Side-chain changes in a nanobody directed at a Tomitella barstar family protein

The target was a barstar family protein from Tomitella.

Target sequence: MTEIEKFAAAGGHLVGVARPGDTGAGEVIVALESAGFAVSTVSAEHMHTVGGVFEEFSAALEFPDYFGNNKDAFDECMRELDEIVGEASGHAVVIRHASELLADEPDELEWFVDAFEFYGEHYGDAEVEFRVLLVVAPGEADGVQERWRDFGADPVELG

Starting nanobody, numbered sequentially along the chain: QVQLQESGGGLVQAGGSLRLSCAASGRRSLMYILGWFRQAPGTEREFVAAIKRVAGSTYYADSVKGRFTISIDKAKNTVYLQMNSLKPEDTAVYYCAAASGGDFPENPDYWGQGTQVTVSS

The two are predicted to dock like this:
Amino acid sequence: MTEIEKFAAAGGHLVGVARPGDTGAGEVIVALESAGFAVSTVSAEHMHTVGGVFEEFSAALEFPDYFGNNKDAFDECMRELDEIVGEASGHAVVIRHASELLADEPDELEWFVDAFEFYGEHYGDAEVEFRVLLVVAPGEADGVQERWRDFGADPVELG
Amino acid sequence: QVQLQESGGGLVQAGGSLRLSCAASGRRSLMYILGWFRQAPGTEREFVAAIKRVAGSTYYADSVKGRFTISIDKAKNTVYLQMNSLKPEDTAVYYCAAASGGDFPENPDYWGQGTQVTVSS
């Protein structure tokens, strides 16, 4: 199995890294969709701060109108993706321009990584797969992977 | 499976301080909320404080607001209760508790064994 096929398979890694384009992130997204994942895409161009994360996810994933733009509300929505984006064999979040994530509040990346690790376990307990795909220009991939590893993630390079 | 182990209890004079610790182990998804309850002899167990692990939001019973502070060290997976300005009525067995859902104050899923706090006048 290719690394992309392993990532989309049951029990695959939580966090993947791929370059932009059809032969990078595009192939990963196709593999995820073919495996029954609901795929949601956000751009870190709009997520330089925690507030930006809330706004971008709320818009892209269509969080309910009562979403309060805080970490507690975000956590509640992210734990209920079956109700928000629909039931699926798995949920995947694609983060475009991932090197820019929380660039204005870099200490907050620890929160983000810890939250998504928690969501992976949360969905796994219900036998639903969960993935984060970090889309990163090739020259930035090592730095992004190192920052995510610093906070306890185990990203895999997918191409 | 979650295991919770409290420490830091003891005897303290009124007006003093203690810090309780709760070392947690098990799947993180089962510990969405962690917190503290207490029970004095002849009373019902009562809510003291809680923290949501990921969001960091905190909640306190009115009787302890401004005196007690809950915090978490995510790297050690340990929850703390800093108790200041202690009063004799704070005397109780303090229990660490955890829940995977939003029913925390009413129905925690997991409990520690408890640690005794005694506040003398």

All structures, and the effect of every change on binding, were computed rather than measured.

1. Changing Arg27 to Gly and Ser29 to Asn in the nanobody's CDR1 was predicted to lower binding sharply. In the starting design, which served as the first baseline, Arg27 formed a salt bridge with target Asp125, while Ser29 hydrogen-bonded to the same residue and lay against target Glu121. The candidate could not be placed reliably on the target. Glycine cannot supply the salt bridge, but its effect could not be separated from that of the asparagine.

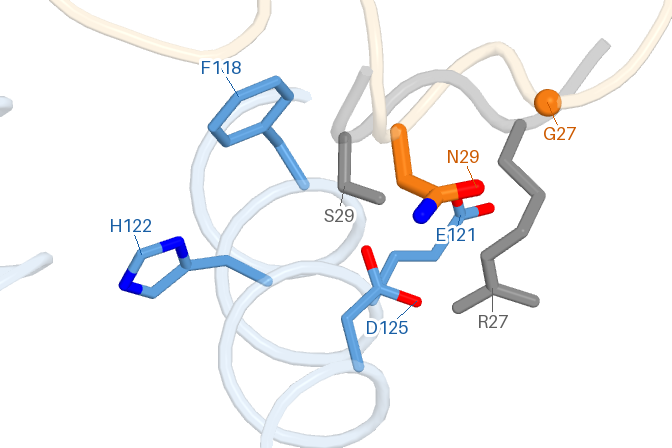
Arg27 to Gly and Ser29 to Asn are overlaid on the baseline pose near target Glu121, His122 and Asp125, with old side chains in gray, new ones in orange and target residues in blue. These views use one predicted model apiece and draw its polar contacts as dashes; the text follows the consensus of the predictions, so the two can differ.

2. In comparison to the baseline, the candidate carrying Arg53 to Trp in CDR2 showed a large loss of predicted affinity. Arg53 had paired with target Asp114, and no dependable complex emerged with tryptophan. The broad, rigid indole may have been hard to accommodate where a flexible side chain had been.

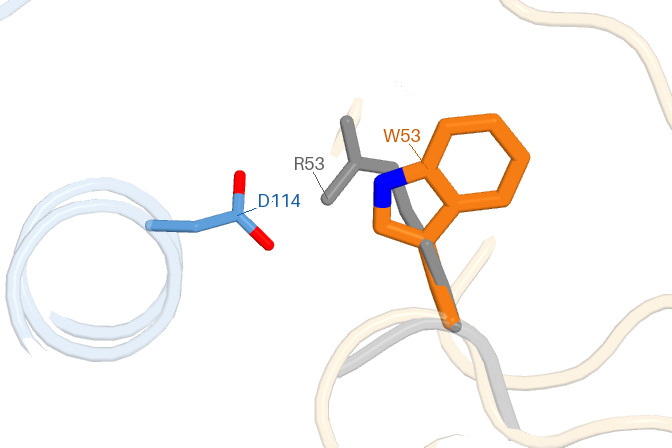
Arg53 to Trp is overlaid on the baseline pose beside target Asp114.

3. With Val54 to Pro in CDR2, the nanobody was expected to bind more tightly. Proline retained valine's contacts with target Asp75, Ala115 and Phe118 and also reached Asp114, while binder Arg53 came to rest against Phe118. The gain came despite the loss of salt bridges from binder Arg28 to target Asp114 and from binder Lys52 to target Asp72, and of packing between binder Tyr32 and Phe118. The compact ring probably fitted the target's helices closely and may have stiffened the loop. This candidate became the baseline.

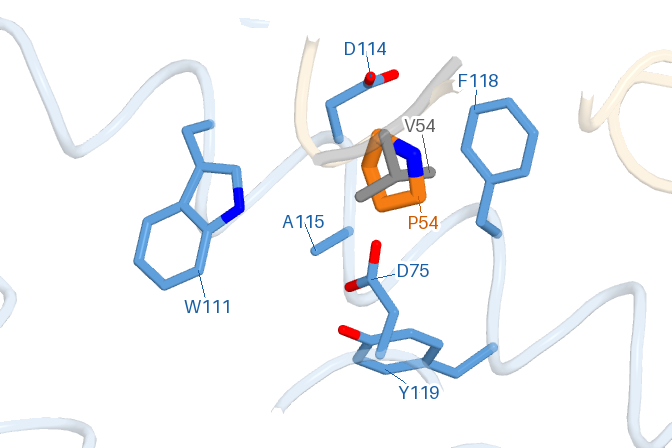
Val54 to Pro is shown among target Asp75, Asp114, Ala115 and Phe118.

4. Introducing Arg28 to Thr and Arg53 to Tyr was predicted to weaken binding greatly. Arg28 had formed salt bridges with target Glu117 and Glu121, Arg53 had paired with target Asp114, and both had lain against target Phe118. The new binding mode was uncertain. Neither replacement offers arginine's combination of length, flexibility and charge, and either could have been responsible.

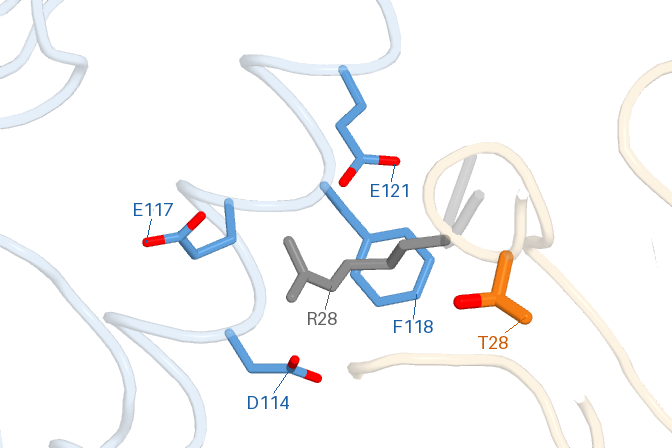
Arg28 to Thr is overlaid on the baseline pose near target Asp114, Glu117, Phe118 and Glu121.

5. Relative to the baseline, the candidate carrying Ser29 to Lys and Pro54 to Leu showed a steep fall in computed affinity. Ser29 had sat against target Glu121 and Asp125, and Pro54 against the patch around target Ala115. Both replacements are larger and may have crowded these sites, although there was no trustworthy pose to confirm this.

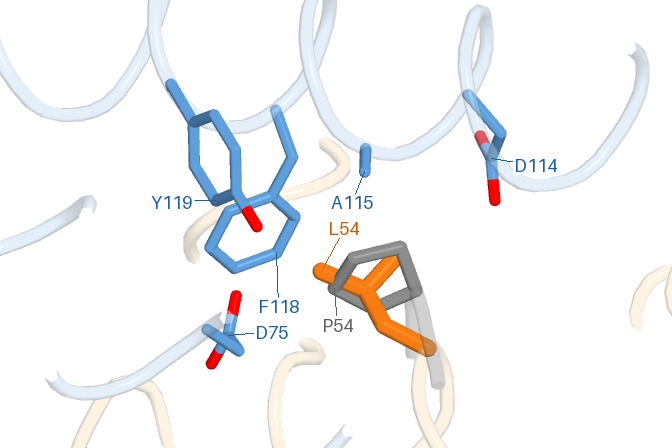
Pro54 to Leu is shown with target Asp75, Ala115 and Phe118.

6. With Pro54 to Tyr alone, the nanobody was expected to bind far less tightly. Proline's close fit against target Asp75, Asp114, Ala115 and Phe118 gave way to a poorly defined complex. Because the change was isolated, it suggested that this site lacked room for an aromatic ring, that the loop depended on proline's constraint, or both.

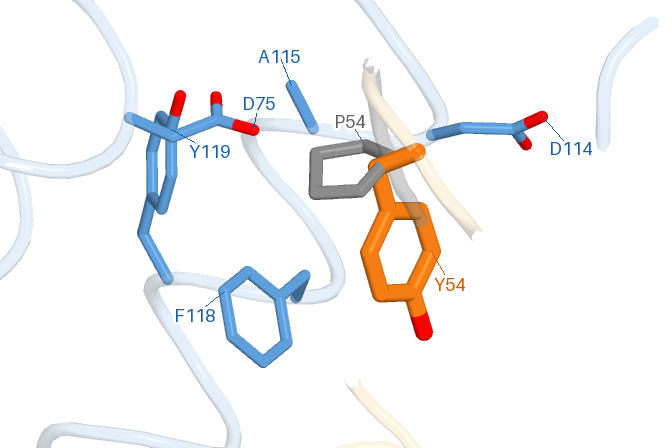
Pro54 to Tyr is shown with target Asp75, Ala115, Phe118 and Tyr119.

7. Introducing Arg28 to Tyr in CDR1 and Ser57 to Lys in CDR2 lowered predicted binding severely. Tyrosine could not reproduce the salt bridges from Arg28 to target Glu117 and Glu121, and lysine was perhaps too long to replace the hydrogen bond from Ser57 to target Asp72. No reliable arrangement was found, so the loss could not be traced to either site.

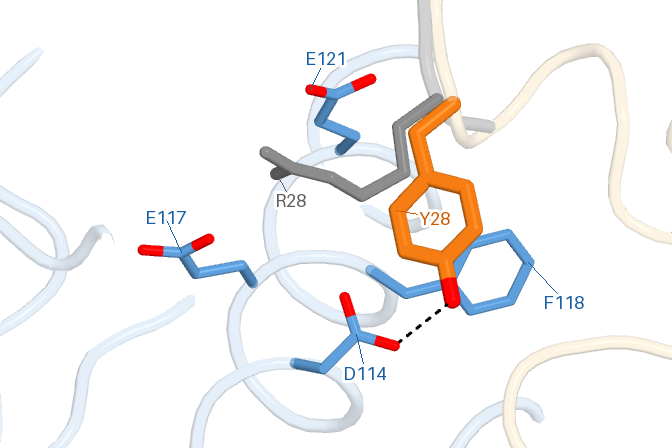
Arg28 to Tyr is shown near target Glu117, Phe118 and Glu121.

8. In comparison to the baseline, the candidate carrying Ser29 to Ala and Arg53 to Gln showed a gain in predicted affinity. Ala29 gave up serine's hydrogen bond to target Asp125, but kept its backbone hydrogen bond and packing with target Glu121 and added contact with His122. Gln53 stayed against target Phe118 without the salt bridge to Asp114, which binder Arg28 took up in place of its pairings with target Glu117 and Glu121. Binder Arg27 also settled against Glu121 and Asp125. Closer packing may have outweighed the polar losses, though neither change could be credited alone. Both were carried forward.

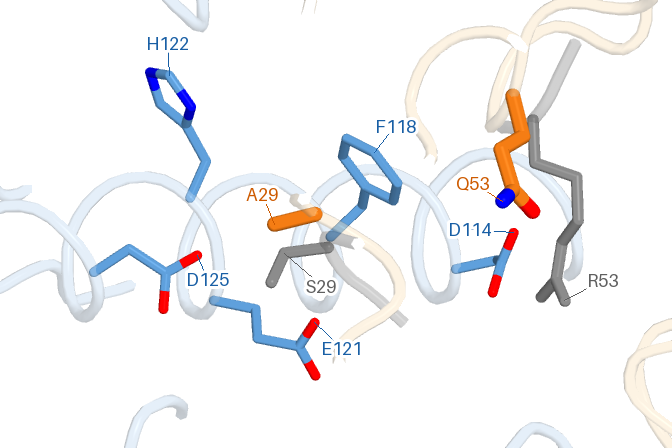
Ser29 to Ala and Arg53 to Gln are shown with target Asp114, Phe118, Glu121, His122 and Asp125.

9. With Ala29 to Pro and Pro54 to Ile, binding was expected to be much weaker. Ala29 had made a backbone hydrogen bond to target Glu121, which proline might disturb because it lacks an amide hydrogen and restricts the main chain. Isoleucine also introduced a branched side chain where Pro54 had met target Ala115 and Phe118. The candidate's own contacts could not be established.

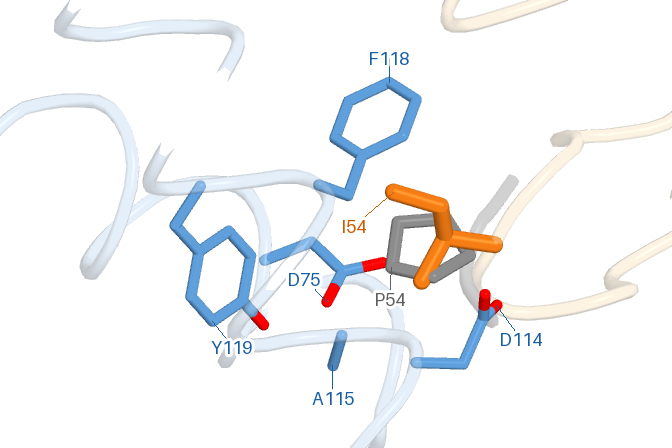
Pro54 to Ile is overlaid on the baseline pose near target Asp75, Ala115 and Phe118.

10. Introducing Tyr32 to Pro and Pro54 to Met was predicted to reduce binding greatly. Tyr32, in CDR1, had hydrogen-bonded to target Glu76 and lain against target Arg79 and Phe118, interactions that proline has neither the hydroxyl nor the reach to reproduce. Methionine meanwhile replaced the compact ring at position 54 with a long, flexible chain. Either change might explain why no convincing complex was obtained.

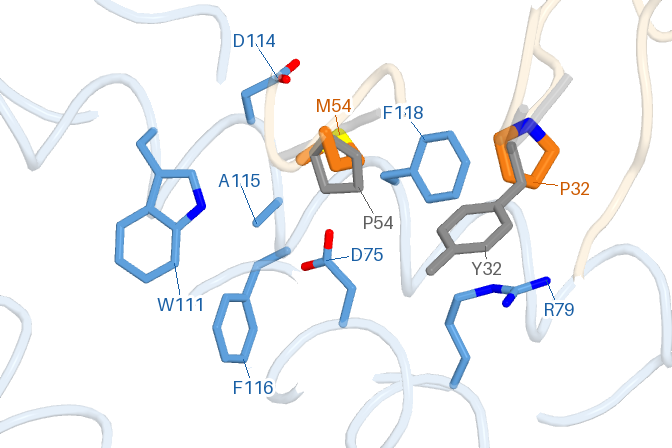
Tyr32 to Pro and Pro54 to Met are overlaid on the baseline pose near target Asp75, Arg79, Ala115 and Phe118.

11. Against the baseline, the candidate carrying Ala55 to Asp in CDR2 showed a large loss of modelled affinity. Ala55 had rested against target Lys71 and Asp72, with its backbone hydrogen-bonded to target Asp75. The candidate had no well-defined position on the target. A carboxylate so close to these aspartates was probably repelled, despite the neighbouring lysine.

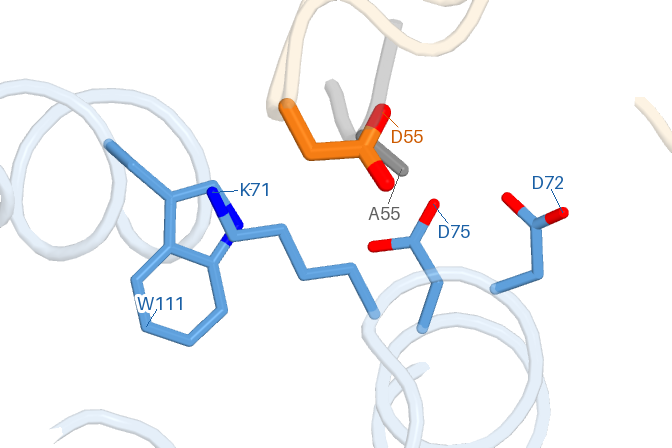
Ala55 to Asp is shown beside target Lys71, Asp72 and Asp75.

12. With Lys52 to Asn and Pro54 to Ile, the nanobody was expected to bind less tightly. Asn52 exchanged lysine's salt bridge to target Glu76 for a hydrogen bond to Asp72, and Ile54 touched target Ala115 and Phe118 but no longer Asp75 or Asp114. Binder Tyr32 gained contact with Asp75, whereas binder Arg27, Arg28 and Ala29 lost packing with target Asp125, Phe118 and His122, respectively. Changes in CDR2 thus appeared to loosen CDR1. Since isoleucine permitted a defined complex here, Pro29 may have contributed to the larger loss in candidate 9.

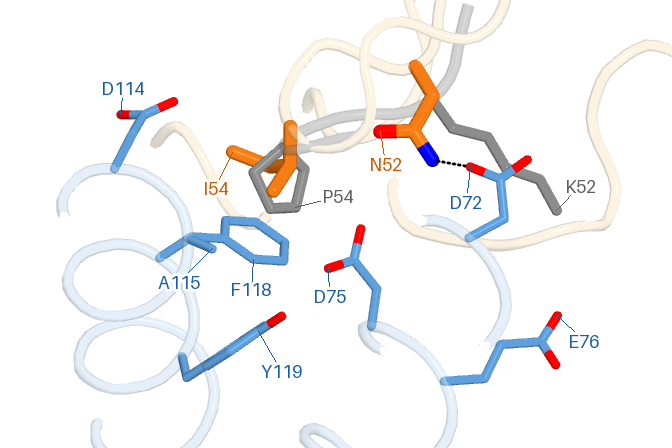
Lys52 to Asn and Pro54 to Ile are shown with target Asp72, Glu76, Ala115 and Phe118.

13. Introducing Gln53 to Trp was predicted to lower binding sharply. Gln53 had lain against target Phe118, and tryptophan again left the complex unresolved, as in candidate 2. This time the replaced residue had no salt bridge to lose, which pointed to the size or shape of the indole as the likelier difficulty.

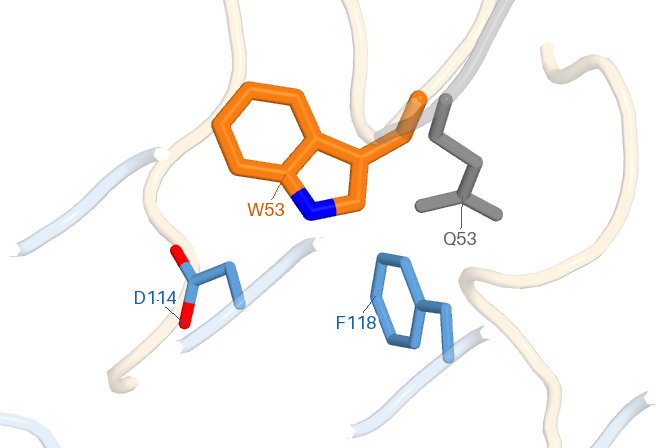
Gln53 to Trp is shown beside target Asp114 and Phe118.

14. In comparison to the baseline, the candidate carrying Arg27 to Lys and Leu30 to Lys in CDR1 showed a gain in computed affinity. Lys27 preserved the salt bridge to target Asp125 and contact with Glu121, but lacked arginine's hydrogen bond to the Glu121 backbone and its packing against Asp125. Binder residue 30 only grazed Asp125 before and after. These contacts did not explain the gain, although added positive charge near an acidic surface may have helped. Both changes entered the baseline.

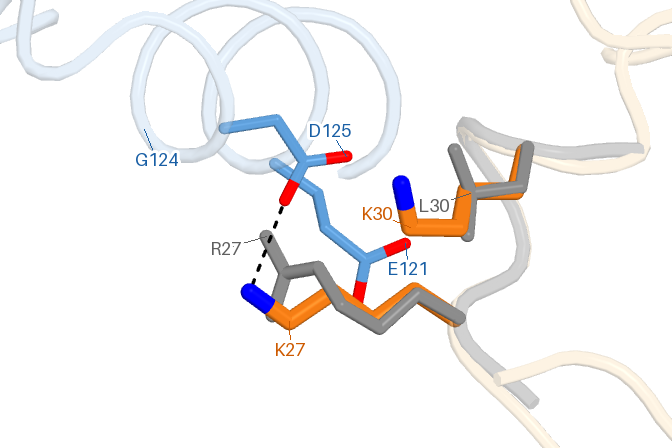
Arg27 to Lys and Leu30 to Lys are shown near target Glu121, Gly124 and Asp125.

15. With Gln53 to Asn, the nanobody was expected to bind far less tightly. Asn53 still touched target Phe118, but binder Lys27 lost its contacts with target Glu121 and Asp125, and binder Arg28 lost its backbone hydrogen bond to Glu121. Shortening the side chain by one methylene may have shifted the nanobody enough to disengage part of CDR1.

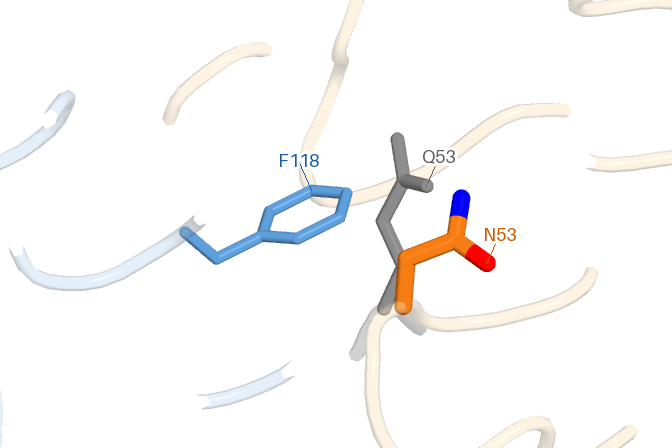
Gln53 to Asn is shown beside target Phe118.

The best design was candidate 14, which combined Arg27 to Lys, Ser29 to Ala, Leu30 to Lys, Arg53 to Gln and Val54 to Pro. It was predicted to bind far better than the starting nanobody, and its interface was modelled with confidence.

Final sequence: QVQLQESGGGLVQAGGSLRLSCAASGKRAKMYILGWFRQAPGTEREFVAAIKQPAGSTYYADSVKGRFTISIDKAKNTVYLQMNSLKPEDTAVYYCAAASGGDFPENPDYWGQGTQVTVSS

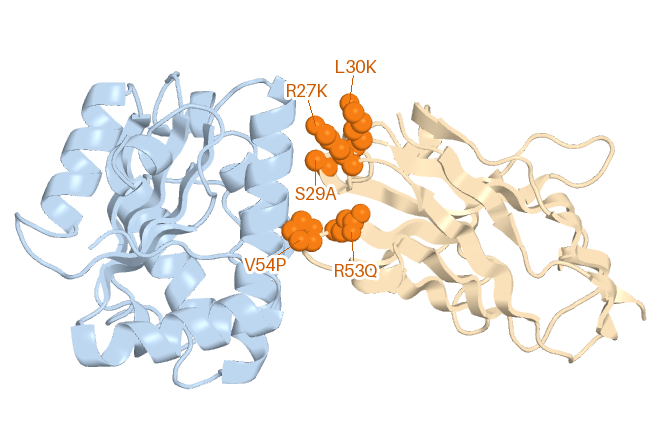
The whole final complex is shown with the target in pale blue, the nanobody in pale orange and the side chains that differ from the start as orange spheres.

Overall, the predictions favored a binder that fitted closely around target Phe118 and met the surrounding acidic residues with positive or hydrogen-bonding groups. In CDR1, this meant basic side chains at positions 27 and 28 for target Asp125 and Asp114, a small residue at 29 against target Glu121 and His122, and tyrosine at 32 against target Arg79 and Phe118. In CDR2, it meant a long, flexible side chain such as glutamine at 53, proline at 54 and a small, uncharged residue at 55; these preferences were the best supported because each position was varied alone. Binder Ser57 and Tyr59 hydrogen-bonded to target Asp72, framework Lys74 paired with target Asp114, and the backbone of Ser100 in CDR3 engaged target Arg79, although their individual importance was untested. The predictions disfavored tryptophan or asparagine at 53, tyrosine at 54 and aspartate at 55. On the weaker evidence of paired changes, they also argued against large aliphatic residues at 54, larger side chains or proline at 29, and removal of the charges at 27 and 28 or the aromatic ring at 32.